The starting design was a 118-residue nanobody (VHH) with no reliably predicted position on its target, a V-SNARE coiled-coil homology domain-containing protein from Phytophthora fragariae.

Target sequence: MPAEPSMVDELMNMHKLIELVGRRIDDVKAKGLDAEVLQRSADMYRKKLNEMENRFCASNSFQCSSAYVVTRAK

Starting nanobody: QVKLEESGGGLVQAGGSLRLSCAASGSTSSIAFMGWFRQAPGKEREFVADILWDIGVTYYADSVKGRFTIYRDNYKNTVYLQMNSLKPEDTAVYYCNAKLISDMKRYWGQGTQVTVSS

Computed backbone of the complex, before any changes:
Amino acid sequence: MPAEPSMVDELMNMHKLIELVGRRIDDVKAKGLDAEVLQRSADMYRKKLNEMENRFCASNSFQCSSAYVVTRAK
Amino acid sequence: QVKLEESGGGLVQAGGSLRLSCAASGSTSSIAFMGWFRQAPGKEREFVADILWDIGVTYYADSVKGRFTIYRDNYKNTVYLQMNSLKPEDTAVYYCNAKLISDMKRYWGQGTQVTVSS
Repeated sequence: MPAEPSMVDELMNMHKLIELVGRRIDDVKAKGLDAEVLQRSADMYRKKLNEMENRFCASNSFQCSSAYVVTRAK
Repeated sequence: QVKLEESGGGLVQAGGSLRLSCAASGSTSSIAFMGWFRQAPGKEREFVADILWDIGVTYYADSVKGRFTIYRDNYKNTVYLQMNSLKPEDTAVYYCNAKLISDMKRYWGQGTQVTVSS
């Protein structure tokens, strides 16, 4: 059976969230403001994404290629 | 789609305090950032503060840092802005704002007036 749609959607949403935080970091730095807290938040989200991808691969080995996960998350 | 409804604006003397509230309804599960902008007459809308919704990390404009506190209700899709040590320069329409992950768009409330008299 294919992976749960909600699990793939969650991975995609985490990628989008990391992108949004990255844009905020760029905007804050462009205004000369401190982005340190946002940087740590982005690192935390990347760690969380890695954990989510590991759980996804443990549950869906036939869909676990890096190319598949990245393509689905985009 | 989210709907944002602000409340808590009003008239206050300089040095006073107000608390703004904003309730989100609709498709709230995809909120990335939620917070406040403000617009004074004849000026562009400017960022005040927001919260990275999932984990509660806050960020403030320099002009309000130390005087304003943004926080969320753990049980509601509601954000608050506690505004202390208010100055006439804080007079503006305050707009609630949410940035959604699902469509990468910003959503706005209708605004609430804050007037700080000297």

All structures and effects on binding were computed, not measured. Residues were numbered sequentially along each chain rather than by an antibody scheme. Each trial mutated the binder and was compared with the best design so far.

Trial 1 changed leucine 52 to tryptophan in CDR2. Carrying this mutation, the binder was predicted to attach less firmly. Its placement remained uncertain, so no contacts could explain the result.

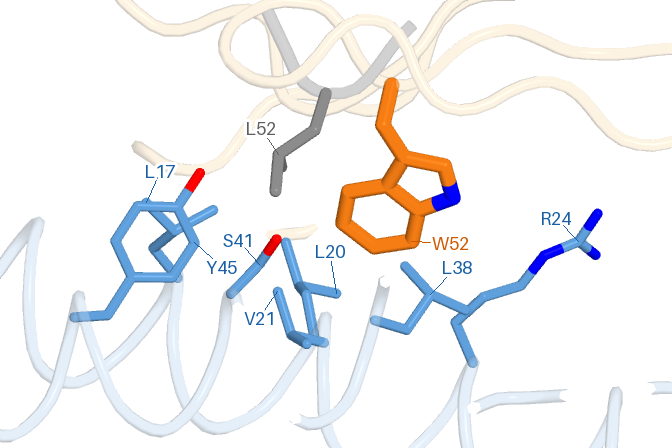
Leucine 52 to tryptophan (old side chain gray, new orange), with target residues in blue, including Leu20, Arg24 and Tyr45. Each close-up shows one of several predicted models, with close polar atoms joined by dashes; the description keeps to bonds found in a majority of the models.

Trial 2 changed aspartate 54 to phenylalanine in CDR2. The variant was expected to be less able to bind. It too lacked a dependable position, leaving the cause unclear.

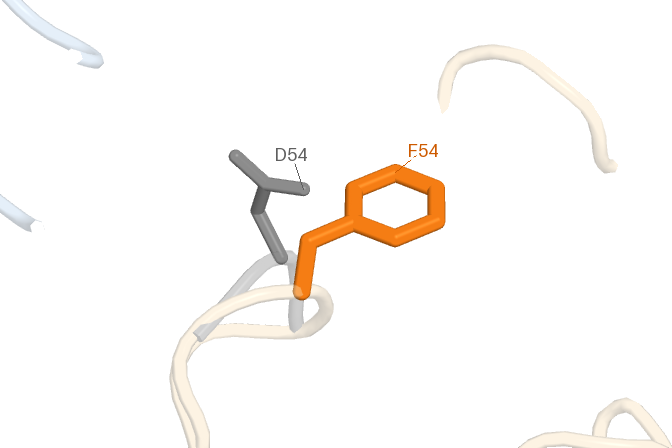
Aspartate 54 to phenylalanine, with the old binder overlaid on the new pose and no target residue close enough to draw.

Trial 3 combined valine 57 to serine with tyrosine 59 to aspartate in CDR2. With both in place, the binder was modelled as binding more loosely. No clear interface emerged, and the two polar substitutions could not be judged separately.

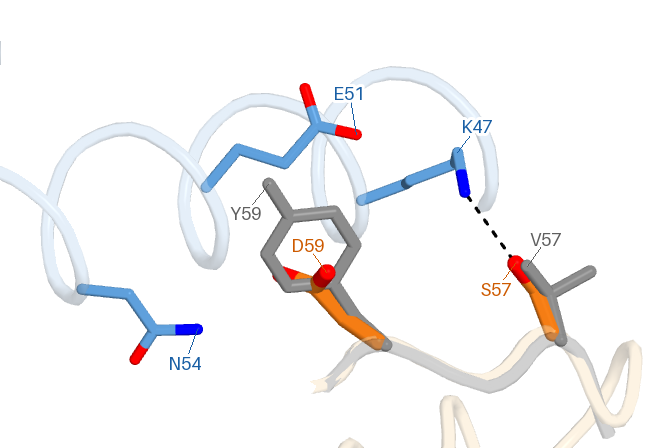
Valine 57 to serine and tyrosine 59 to aspartate, with the old binder overlaid on the new pose near target Lys47, Glu51 and Asn54.

Trial 4 changed tyrosine 59 to valine, still in the starting design. Computed binding was much tighter, and the mutation was kept. The nanobody now sat in a defined position on a largely helical surface, with Val59 against target Val28 and Leu38. A compact nonpolar side chain probably suited this patch better than a bulky phenol.

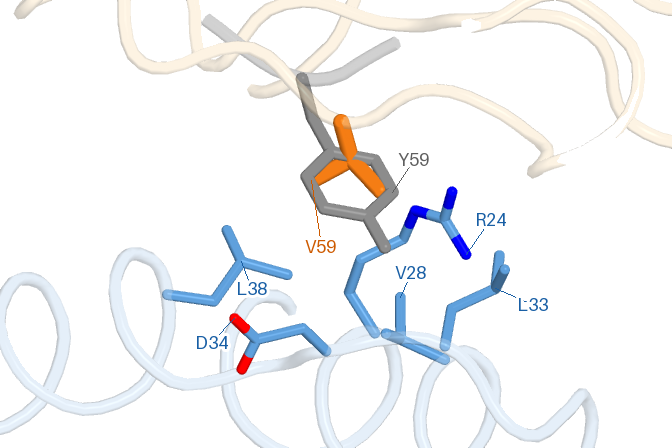
Tyrosine 59 to valine, with target Val28, Leu33 and Leu38.

Trial 5 changed valine 57 to isoleucine, where valine had touched target Val37 and Leu38. The binder was predicted to attach less firmly, so valine stayed. Ile57 kept only the Val37 contact, suggesting that its extra carbon fitted poorly.

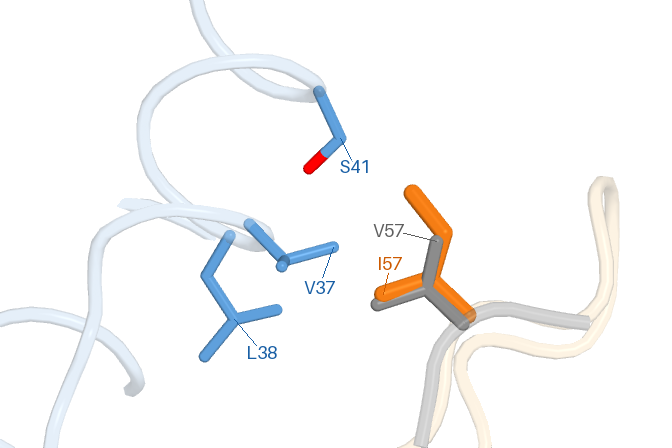
Valine 57 to isoleucine, with target Val37, Leu38 and Ser41.

Trial 6 changed phenylalanine 33 to isoleucine in CDR1. The ring had rested against target Leu20, Val21 and Arg24. The variant was expected to be far less able to bind and could no longer be placed reliably. A smaller, branched side chain probably could not cover the same surface.

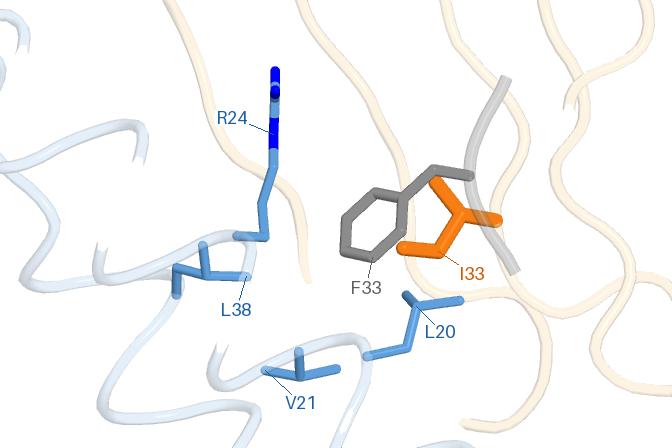
Phenylalanine 33 to isoleucine, with target Leu20, Val21 and Arg24.

Trial 7 paired valine 57 to leucine with isoleucine 101 to leucine. Val57 had contacted target Val37 and Leu38, while Ile101, in CDR3, had met target Asn13 and Leu17. With both mutations, modelled binding became much looser, and the interface was no longer defined. Since both positions stayed hydrophobic, shape was the likelier cause, though this trial isolated neither change.

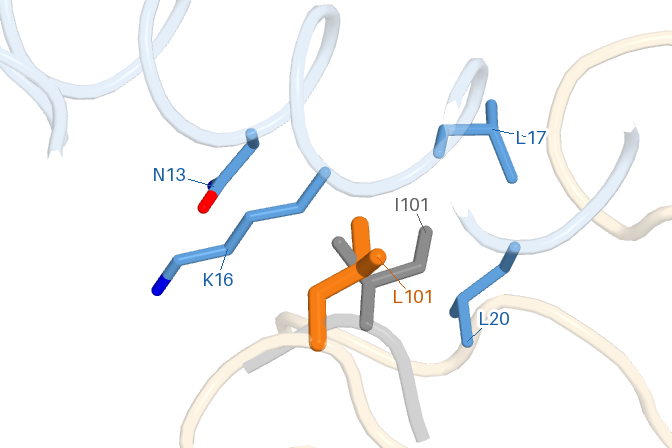
Isoleucine 101 to leucine, with target Asn13, Lys16 and Leu17.

Trial 8 combined valine 57 to isoleucine, beside target Val37 and Leu38, with methionine 104 to lysine. Met104, in CDR3, had lain against target Lys16, Glu19 and Leu20. Computed binding was much weaker, and the placement became uncertain. Ile57 alone had cost less, so the lysine probably added harm, perhaps by replacing nonpolar packing with a positive charge near target Lys16.

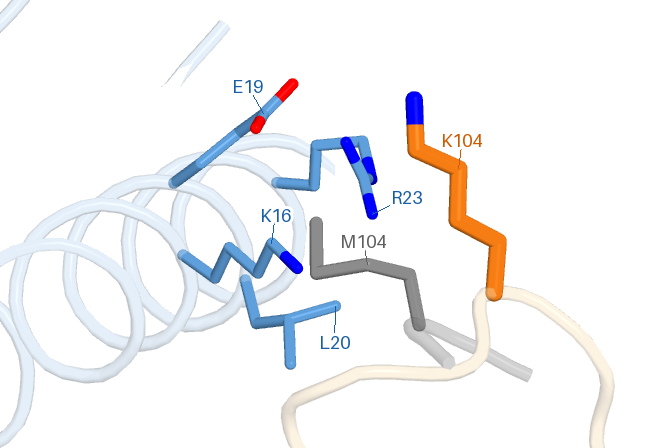
Methionine 104 to lysine, with target Lys16, Glu19, Leu20 and Arg23.

Trial 9 changed aspartate 54 to tyrosine. The aspartate had leaned on target Tyr45 and hydrogen-bonded to it. Carrying tyrosine, the binder was predicted to attach far less firmly, with no settled position. The large ring probably could not reproduce the short carboxylate's bonding geometry.

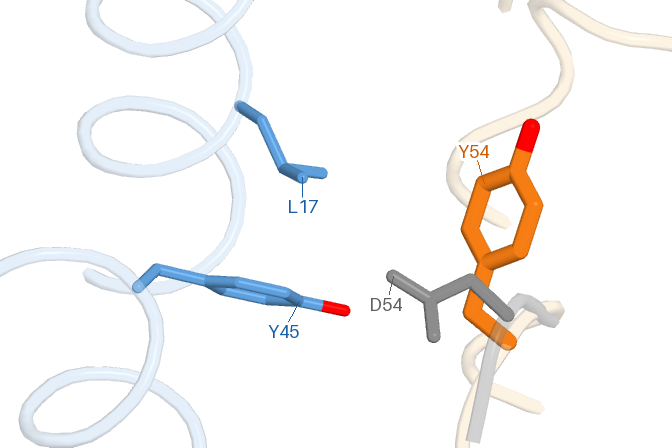
Aspartate 54 to tyrosine, with target Leu17 and Tyr45.

Trial 10 changed leucine 100 to phenylalanine and serine 102 to alanine in CDR3. Leu100 had grazed target Leu20, and the Ser102 backbone had hydrogen-bonded to target Lys16. The variant was expected to be better able to bind, and both mutations joined Val59 in the best design so far. Phe100 still only brushed Leu20 and Ala102 kept the backbone bond, so the contacts neither explained the gain nor assigned it to one mutation.

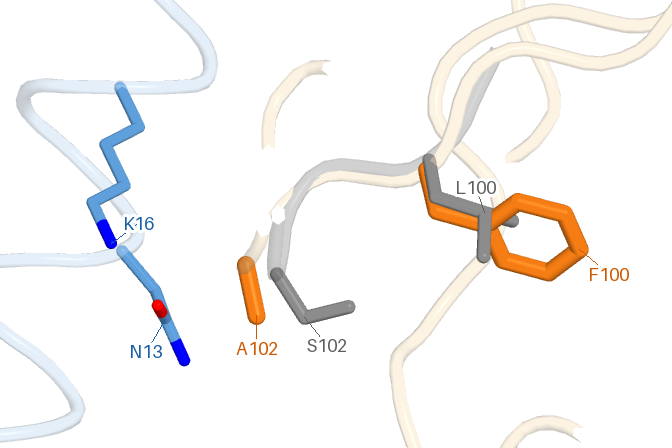
Leucine 100 to phenylalanine and serine 102 to alanine, with target Asn13 and Lys16.

Trial 11 changed isoleucine 101 to leucine alone, at the contact with target Asn13 and Leu17. Once mutated, the binder was modelled as binding much more loosely. Leu101 touched target Lys16 and Leu17 instead, and neighbouring Ala102 lost its backbone bond to Lys16. Isoleucine's branch close to the backbone may have held the loop in a shape that allowed this bond.

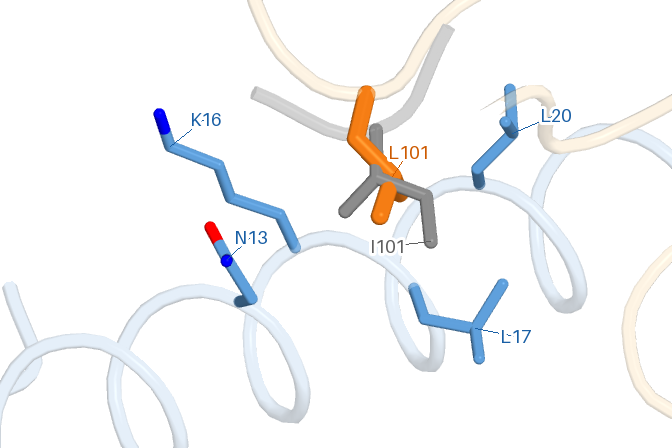
Isoleucine 101 to leucine, with target Asn13, Lys16, Leu17 and Leu20.

Trial 12 combined phenylalanine 33 to glutamine with isoleucine 101 to leucine. Phe33 had covered target Leu20, Val21 and Arg24, and Ile101 had met Asn13 and Leu17. Computed binding was much weaker, without a trustworthy placement. Polar glutamine plausibly suited the ring's site poorly, but Leu101 alone had already caused a large predicted loss.

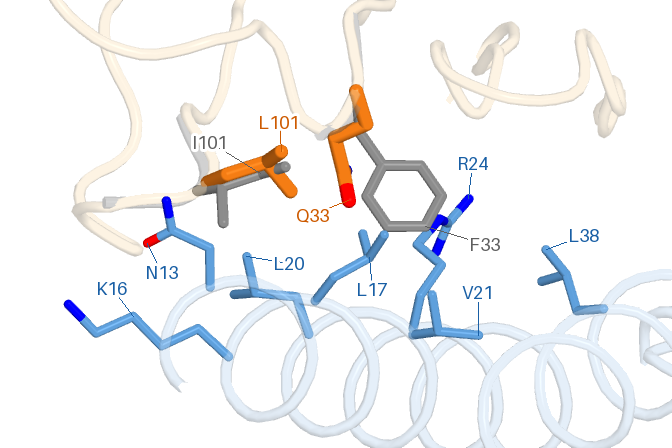
Phenylalanine 33 to glutamine and isoleucine 101 to leucine, overlaid on the earlier design's pose, with target Asn13, Leu17, Val21 and Arg24.

Trial 13 changed aspartate 54 to isoleucine, at the contact with target Tyr45. The binder was predicted to attach far less firmly, and its position became unclear. Isoleucine's side chain cannot hydrogen-bond, and together with the tyrosine result this suggested a need for a small polar acceptor.

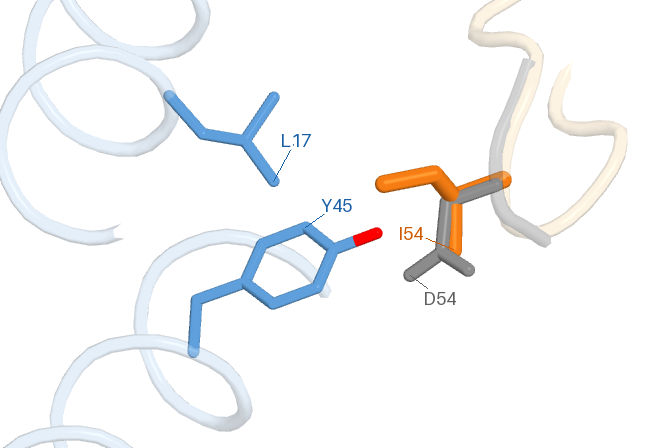
Aspartate 54 to isoleucine, with target Leu17 and Tyr45.

Trial 14 changed isoleucine 101 to threonine and alanine 102 to serine. Ile101 had touched target Asn13 and Leu17, and the Ala102 backbone had bonded to target Lys16. The variant was expected to be less able to bind. Thr101 shifted onto Lys16 and Leu17, while Ser102 only skimmed Lys16. Serine had supported the backbone bond earlier, which pointed tentatively to threonine: although branched like isoleucine, it offers less nonpolar bulk.

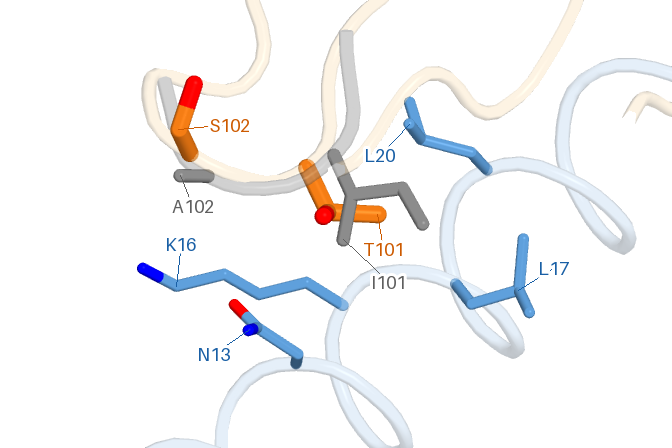
Isoleucine 101 to threonine and alanine 102 to serine, with target Asn13, Lys16 and Leu17.

Trial 15 changed isoleucine 101 to lysine, again beside target Asn13 and Leu17. With lysine there, modelled binding was much looser and the interface was unresolved. A long, positively charged side chain was probably ill suited to packing on target Leu17 next to Lys16.

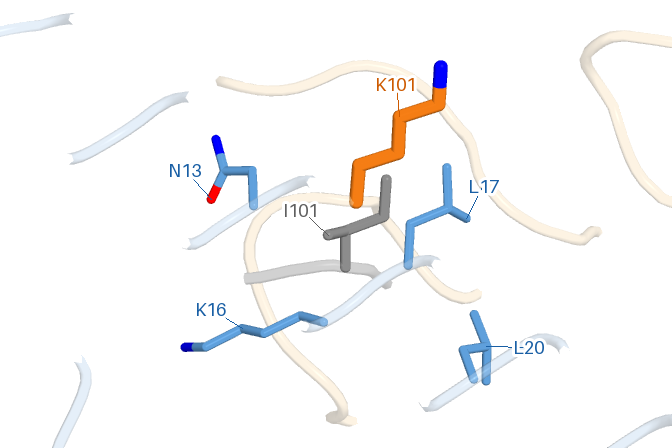
Isoleucine 101 to lysine, with target Asn13, Lys16 and Leu17.

Trial 16 changed aspartate 50 to serine in CDR2. The aspartate had formed a salt bridge with target Arg24. Computed binding was much weaker, and the binder could not be located with confidence. Neutral serine could not replace the charge pair, which had probably helped anchor the nanobody.

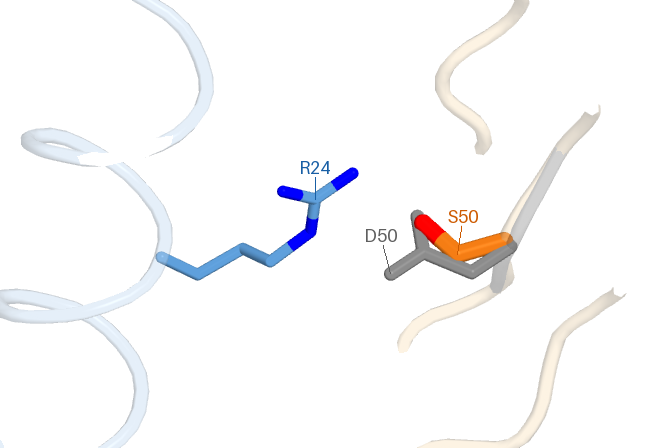
Aspartate 50 to serine, overlaid on the earlier design's pose, with target Arg24.

Trial 17 changed lysine 99 to threonine in CDR3, where lysine had made only glancing contact with target Leu20. Carrying threonine, the binder was predicted to attach more firmly, and the mutation was kept. Thr99 nestled against Leu20 and hydrogen-bonded to target Arg24, which probably favored a short neutral neighbour over a positive one. Binder Arg106 gained a salt bridge with target Asp27, though it also approached the like-charged Arg24. Meanwhile, binder Phe33 lost contact with Leu20, and framework Phe47 with Arg24.

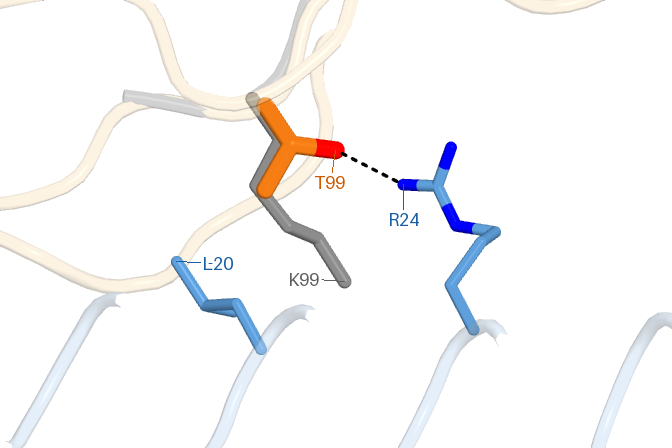
Lysine 99 to threonine, with target Leu20 and Arg24.

The best design overall came from trial 17 and carried tyrosine 59 to valine, lysine 99 to threonine, leucine 100 to phenylalanine and serine 102 to alanine. It had a confidently modelled interface and was predicted to bind far better than the starting design.

Final nanobody: QVKLEESGGGLVQAGGSLRLSCAASGSTSSIAFMGWFRQAPGKEREFVADILWDIGVTVYADSVKGRFTIYRDNYKNTVYLQMNSLKPEDTAVYYCNATFIADMKRYWGQGTQVTVSS

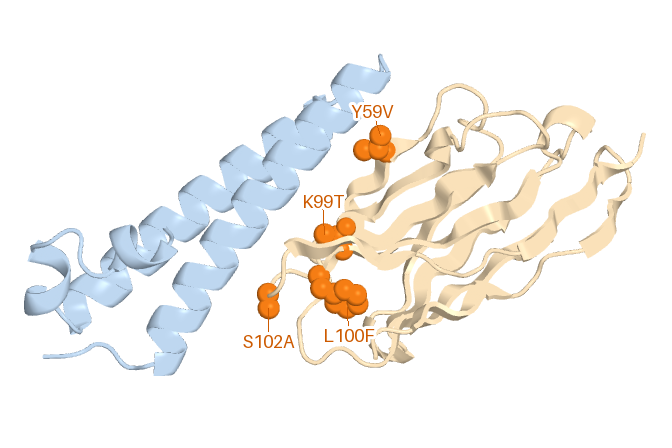
The final complex, with the target pale blue, the binder pale orange and side chains that differ from the start as orange spheres.

Overall, the predictions favored closely fitted nonpolar side chains around a few polar anchors. On the binder, these were compact valines at 57 and 59 for target Val28, Val37 and Leu38, an aromatic ring at 33 for target Val21, Arg24 and Leu38, and isoleucine at 101 for target Asn13 and Leu17. Binder Met104 added packing around target Leu20. The favored anchors were aspartate at 50 and a small neutral hydrogen-bonding residue at 99 for target Arg24, aspartate at 54 for target Tyr45, and a backbone at 102 positioned to bond with target Lys16. The predictions disfavored lysine at 99, 101 and probably 104, extra bulk at 54, 57 or 59, and loss of the ring at 33 or the charge at 50. Even conservative exchanges at 57 and 101 weakened predicted binding, suggesting that side-chain shape mattered alongside hydrophobicity.